# Fitting a minibinder to an Enterococcus DUF1828 protein

A phenylalanine sits on a strand in the middle of this binding site, with aliphatic side chains and a loop containing a pair of prolines nearby. It belongs to our target, a DUF1828 domain-containing protein from an unclassified Enterococcus.

Target sequence: MNRRKKIEELKHSFSDEKKFVDTGYYRIRTLDEQSIEMAYLVAGSCGETIVHPQITILFDEHKTIGITLIDMLASPPKFLHRDLTNEQEIDLELDALIEKFSHAAIIIKKQN

Starting minibinder, 89 residues: MSREEELIEEFLEELEKEGFIKSEEERRKMKDFLERLVNFLKGFKLKELREDVVGEVAEYMFMKFGKSAEGEFRRFYEEIEEVIEEELQ

Predicted complex (target, then binder):
Amino acid sequence: MNRRKKIEELKHSFSDEKKFVDTGYYRIRTLDEQSIEMAYLVAGSCGETIVHPQITILFDEHKTIGITLIDMLASPPKFLHRDLTNEQEIDLELDALIEKFSHAAIIIKKQN
Amino acid sequence: MSREEELIEEFLEELEKEGFIKSEEERRKMKDFLERLVNFLKGFKLKELREDVVGEVAEYMFMKFGKSAEGEFRRFYEEIEEVIEEELQ
């Protein structure tokens, strides 16, 4: 199953309001007609939530790719704009994040 | 020296003055972080998206150094935002 189909299925379980599942929070925001943001967040010591990571995803006719990555739990925090030097890293992180969401979605469906 | 570099140096000087940076190594790491942050922000065409990132970094500054550092960072960003907007013109 390709990224686009996996993400479309995940939109049935997650929304722009973060949802706690098992260990942390999951959020999907639609940014515009061709892009979304997916984030996994953990609780910080002061009650804040910390993105780990947040990835902006661009849909085009031929591929679904990560274009930005933010990881505020990294030390120092990590910021990536997709380019030729980091595209493999962003796509690896995107696939890992999609898998994390997929596991969380299974948990949600079993609880319903 | 570019306007961005001037602003980064000014912010670093404030952090040093307040005691948040105590060594040349810490200064170099913070300078590198700020340079990467500014370059990252310049990749966004919409101010709204830049402001979202800045909110995350402001929280990081607060958690690492405290409220004074967060305030100095937000002031730094306001000036950086003007530079970014001019470049997008």

That phenylalanine is target F79, and the binder approaches it with F33, L37 and F40 on helix 2 and V53 and V57 on helix 3. Each variant below mutates the binder, building on the best design so far. All structures and changes in binding come from computation, not measurement.

## 1. Position 40

The predicted affinity conferred by F to I at position 40 trails that of the starting design. Binder F40 lies against target T68, I70, F79, L80 and H81, and its backbone hydrogen-bonds to H81. With isoleucine, the binder cannot be placed reliably. A smaller, branched side chain may be unable to cover this broad patch, and F40 stays.

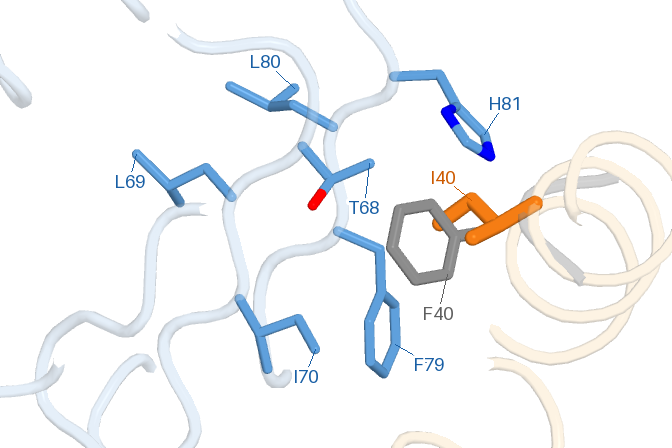
F to I at position 40, laid onto the earlier pose, with the old side chain gray, the new one orange and target T68, I70, F79, L80 and H81 blue. Dashes in these pictures mark polar contacts in a single prediction; the text goes by what most predictions agree on, which may be fewer bonds.

## 2. Positions 37 and 59

With L to I at position 37 and E to D at position 59, predicted binding goes up sharply. Binder residue 37 touches target F79 either way. On helix 3, binder E59 holds its negative charge close to target E48, whereas the shorter D59 keeps the contact without that close approach.

Elsewhere, binder F33 trades target P76 for M72, binder E56 trades target M72 for V51 and I70, and binder V53 leaves target F79. Reduced repulsion is a plausible cause, although neither mutation is tested alone. Both are carried forward.

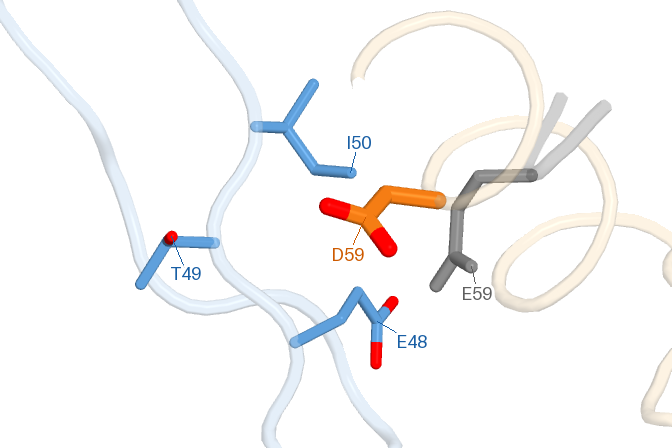
E to D at position 59, beside target E48, T49 and I50.

## 3. Positions 56 and 62

One would expect the variant with E to R at position 56 and F to L at position 62 to bind far more weakly than the best design so far. Before the change, binder E56 forms a salt bridge with target R27 and touches V51 and I70, while binder F62, also on helix 3, meets target C46 and E48. The variant has no dependable pose. Arginine might repel target R27, but this pair cannot assign blame. Both mutations are dropped.

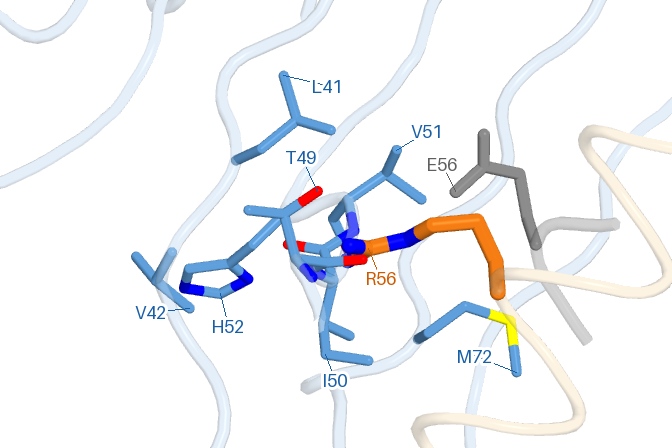
E to R at position 56, laid onto the earlier pose near target I50, V51, H52 and M72.

## 4. Position 60

Versus the best design so far, the variant with Y to W at position 60 is predicted to be much the weaker binder. Either ring reaches from helix 3 to target M72 and P77. With tryptophan, however, binder E56 loses target I70 and binder M63 loses target E48. The larger ring may keep its own contacts at its neighbors' expense. Y60 remains.

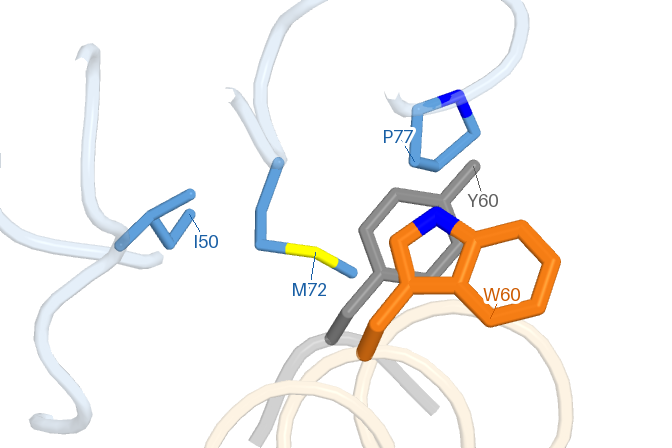
Y to W at position 60, with target I50, M72 and P77.

## 5. Positions 59 and 60

The computed affinity conferred by D to F at position 59 and Y to M at position 60 falls far below that of the best design so far. Binder D59 normally adjoins target E48, and binder Y60 meets target M72 and P77. No trustworthy pose emerges for their replacements. Added bulk at 59, the missing ring at 60, or both could be responsible, and neither mutation is kept.

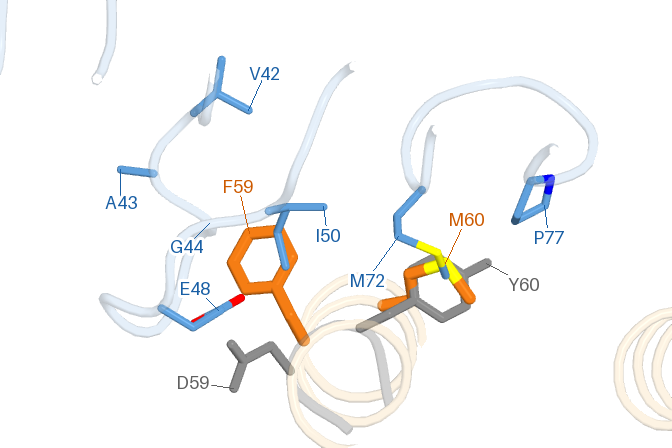
D to F at position 59 and Y to M at position 60, laid onto the earlier pose near target E48, I50, M72 and P77.

## 6. Position 56

With E to I at position 56, modelled binding rises greatly. The binder gives up its salt bridge to target R27, but I56 retains target V51 and I70 and adds M72, which binder V57 releases. Those partners are all nonpolar, so isoleucine probably suits them better than a carboxylate, which is costly to remove from water. A salt bridge is not always the best use of a position. I56 is carried forward.

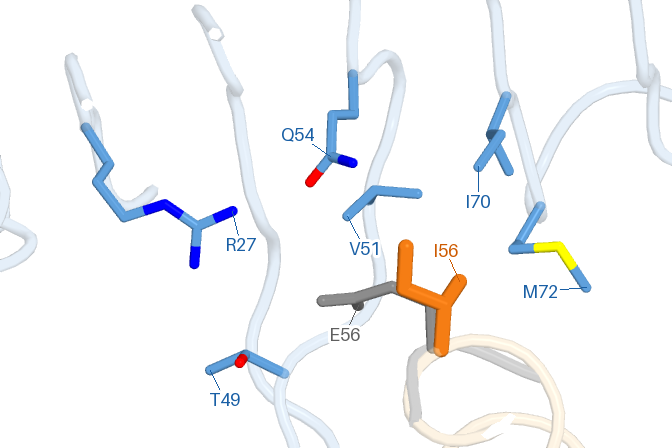
E to I at position 56, among target R27, V51, I70 and M72.

## 7. Position 44

One would expect F to R at position 44 to make binding much weaker than in the best design so far. From a loop, binder F44 rests against target T68 and H81. Arginine touches and hydrogen-bonds to H81 but loses T68. Binder D52 gains a salt bridge to target R29 and a hydrogen bond to target Q54.

Meanwhile, binder F40 picks up target T68 but loses both its packing and its backbone hydrogen bond with H81, and binder R36 loses its hydrogen bond to the target P77 backbone. The new polar links apparently cannot repay this disruption. F44 stays.

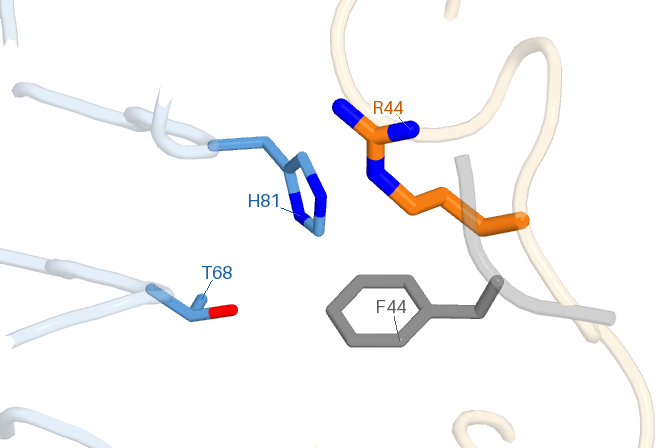
F to R at position 44, next to target T68 and H81.

## 8. Position 33

Against the best design so far, the variant with W in place of F at position 33 is predicted to be the weaker binder. Binder F33 touches target M72, P77 and F79, while tryptophan misses M72. Binder R36 also loses its contact with target P76 and its hydrogen bond to the P77 backbone. The bigger ring may fit poorly beside this target loop, and it is set aside.

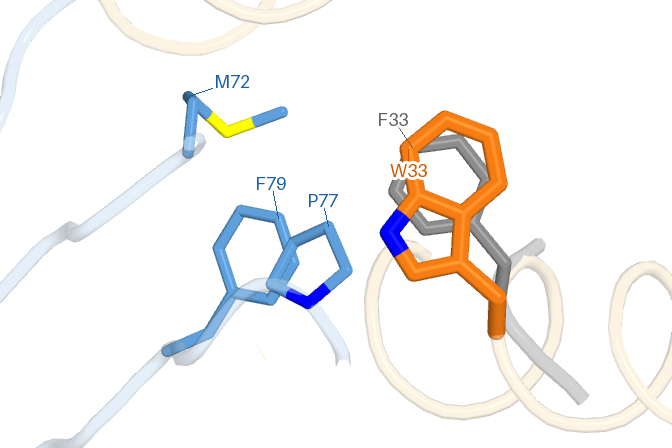
F to W at position 33, with target M72, P77 and F79.

## 9. Positions 33 and 37

The predicted affinity conferred by F to M at position 33 and I to L at position 37 exceeds that of the best design so far. Binder M33 touches only target P77, and the restored L37 still meets target F79. Binder V57 regains target M72, while binder R36 loses its hold on target P76 and P77.

These contacts do not readily explain the gain, and neither mutation can take sole credit. Since R36 lets go here too, that loss alone is unlikely to explain variant 8. Both mutations are carried forward.

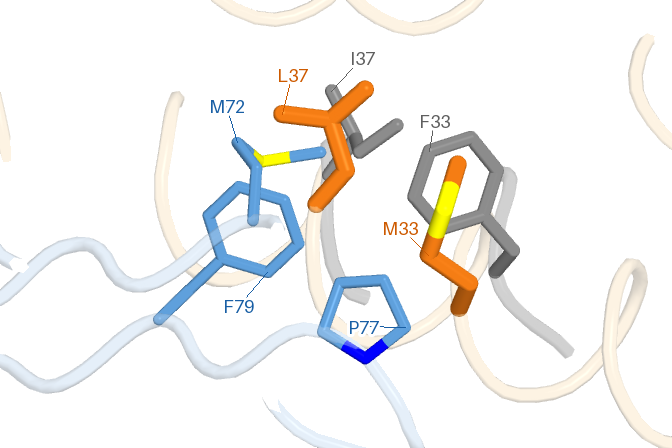
F to M at position 33 and I to L at position 37, with target M72, P77 and F79.

## 10. Positions 62 and 72

With F to L at position 62 and E to L at position 72, computed binding stays about level. Binder L62 preserves the contacts with target C46 and E48, and binder residue 72, on helix 4, has no lasting target contact in either form. Leucine seems adequate at 62, which points to arginine at 56 as the likelier problem in variant 3. Neither mutation is adopted.

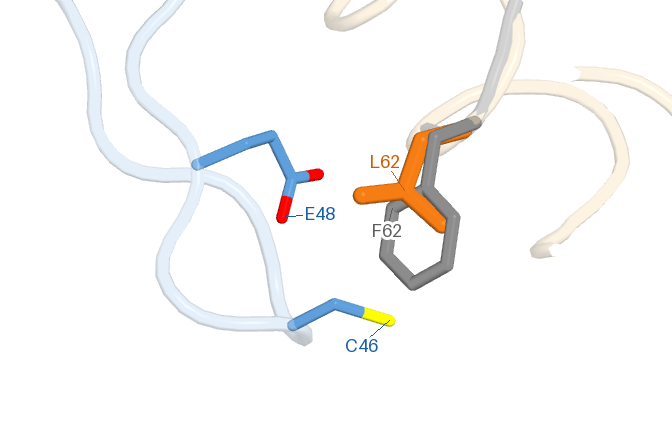
F to L at position 62, beside target C46 and E48.

## 11. Position 63

One would expect the variant with M to S at position 63 to bind about as tightly as the best design so far. At this helix 3 position, serine keeps methionine's contacts with target E48 and I50 and adds a hydrogen bond to E48. That bond may merely replace one with water, or offset lost nonpolar surface. M63 is retained.

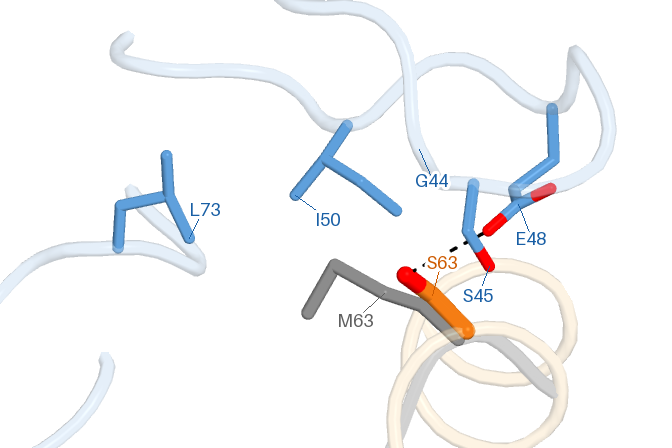
M to S at position 63, near target S45, E48, I50 and L73.

## 12. Position 59

Versus the best design so far, the variant with D to Y at position 59 is modelled as a far weaker binder. Tyrosine keeps target E48 and adds I50, and binder M33 gains target F79, so lost contacts offer no explanation. Together with variant 5, this suggests that a large aromatic group is poorly accommodated here. D59 stays.

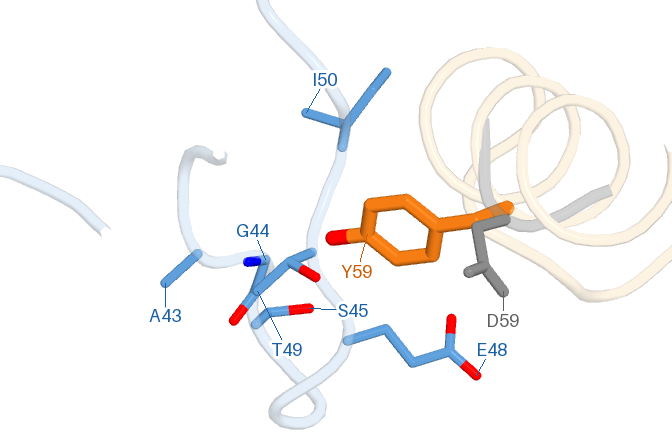
D to Y at position 59, with target G44, S45, E48 and I50.

## 13. Position 40

The predicted affinity conferred by F to W at position 40 lags far behind that of the best design so far. Tryptophan retains target I70, F79, L80 and H81, preserves the backbone hydrogen bond to H81, and adds a hydrogen bond to the L80 backbone. Binder M33 gains target F79, but binder V53 loses target I70. These small shifts hardly explain so large a drop, though the isoleucine result also suggests a need for phenylalanine's particular shape. F40 remains.

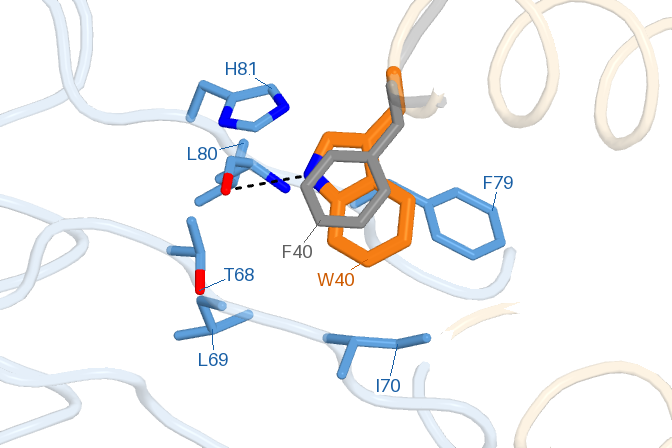
F to W at position 40, among target I70, F79, L80 and H81.

## 14. Positions 16 and 79

With E to V at position 16 and E to L at position 79, predicted binding essentially stays put. These binder positions, on helices 1 and 4, make no persistent contact with the target before or after. Binder M33 gains target F79 without evident benefit. The new nonpolar side chains presumably have no target surface to cover, and both glutamates are kept.

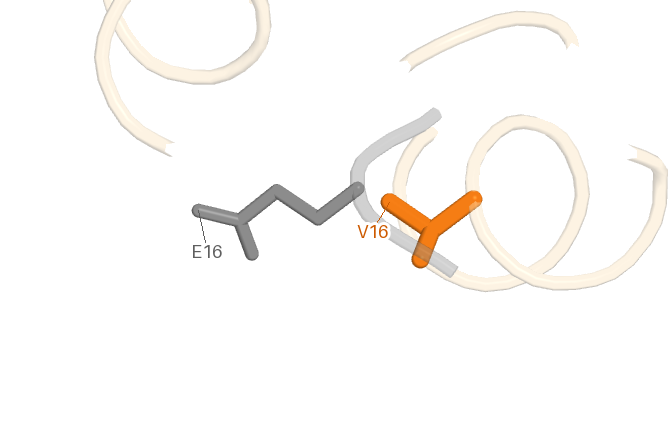
E to V at position 16, with no target residue close enough to draw.

## 15. Position 60

One would expect Y to V at position 60 to give far looser binding than the best design so far. Valine still touches target M72, as tyrosine does, but binder F62 loses target E48 while binder M33 gains target F79. As with tryptophan, a neighbor on helix 3 loses contact, so tyrosine's dimensions may help seat the helix. Y60 stays.

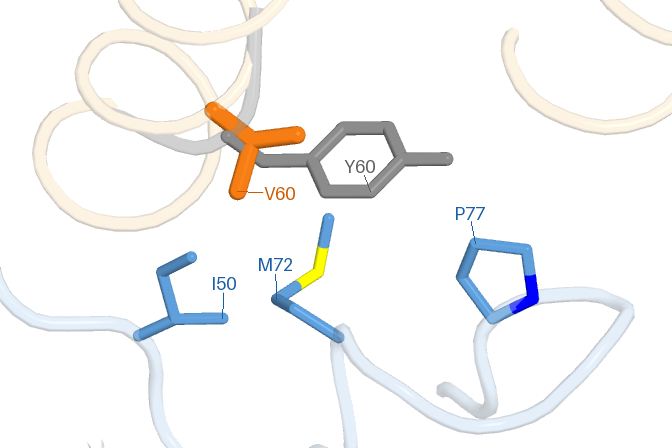
Y to V at position 60, with target I50, M72 and P77.

## 16. Position 44

Compared with the best design so far, the variant with F to M at position 44 is predicted to be the weaker binder. Binder F44 lies against target T68 and H81, whereas methionine only grazes H81. Considering arginine as well, a flexible chain seems a poor substitute for a flat ring here. F44 is kept.

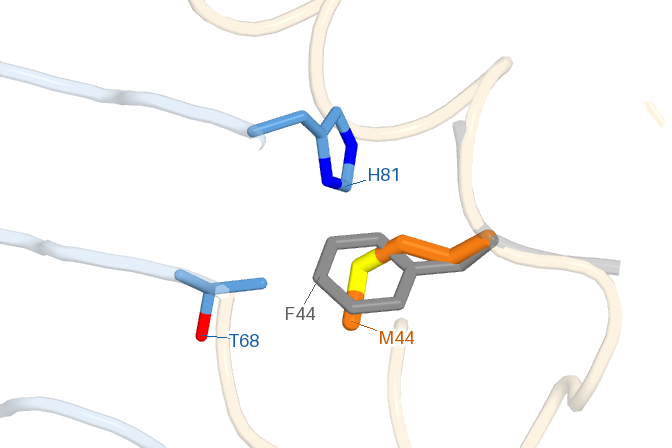
F to M at position 44, next to target T68 and H81.

## 17. Positions 63 and 72

The computed affinity conferred by M to S at position 63 and E to L at position 72 roughly equals that of the best design so far. Binder S63 again keeps target E48 and I50 and hydrogen-bonds to E48, while binder L72 finds no steady partner on the target. This agrees with variants 10 and 11, and neither mutation is adopted.

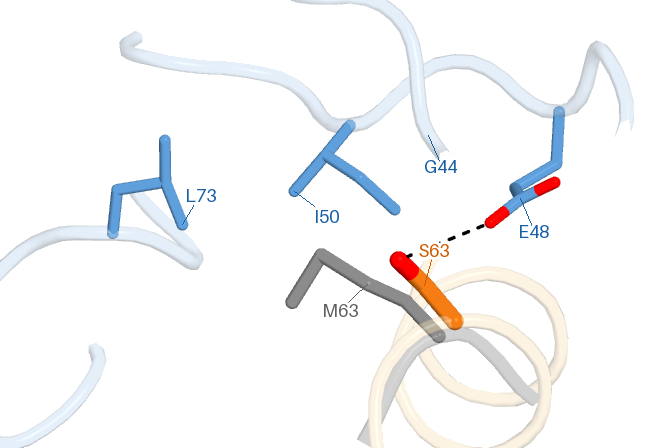
M to S at position 63, near target G44, E48, I50 and L73.

## What this target wants from a binder

The best design overall is variant 9: MSREEELIEEFLEELEKEGFIKSEEERRKMKDMLERLVNFLKGFKLKELREDVVGIVADYMFMKFGKSAEGEFRRFYEEIEEVIEEELQ

It carries F to M at position 33, E to I at position 56 and E to D at position 59, with position 37 back to leucine. Its interface is modelled with confidence, and its predicted binding is far stronger than the starting design's.

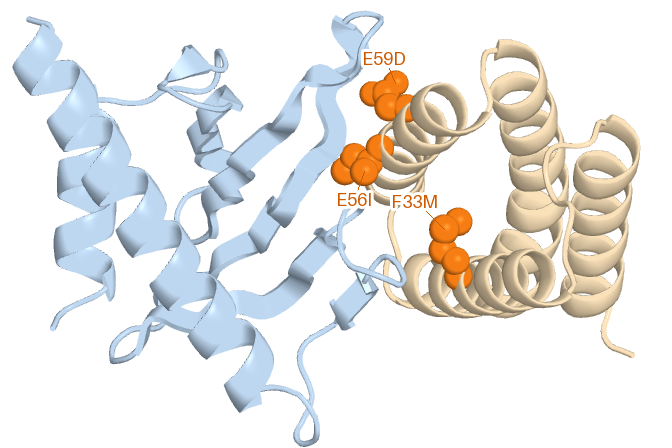
The final complex, with the target pale blue, the binder pale orange and the side chains that differ from the start as orange spheres.

The predictions favor closely fitted aromatic rings: binder F40 across target I70, F79, L80 and H81, with its backbone hydrogen bond to H81; binder F44 against target T68 and H81; and binder Y60 against target M72. Every replacement tried at these positions lowers predicted binding.

Around the rings, they favor nonpolar side chains, most clearly binder I56 against target V51, I70 and M72. Binder M33 and L37, favored as a pair, cover target P77 and F79, while binder V53 and V57 meet target I70, M72 and F79. Beside target E48, the preferred designs have a short aspartate at 59, while binder positions 62 and 63 tolerate leucine and serine, respectively.

The predictions argue against tryptophan at 33, 40 or 60, an aromatic ring at 59, and arginine at 44 and probably 56. They show no benefit from nonpolar residues away from the interface, and they favor preserving a close fit over adding hydrogen bonds or salt bridges.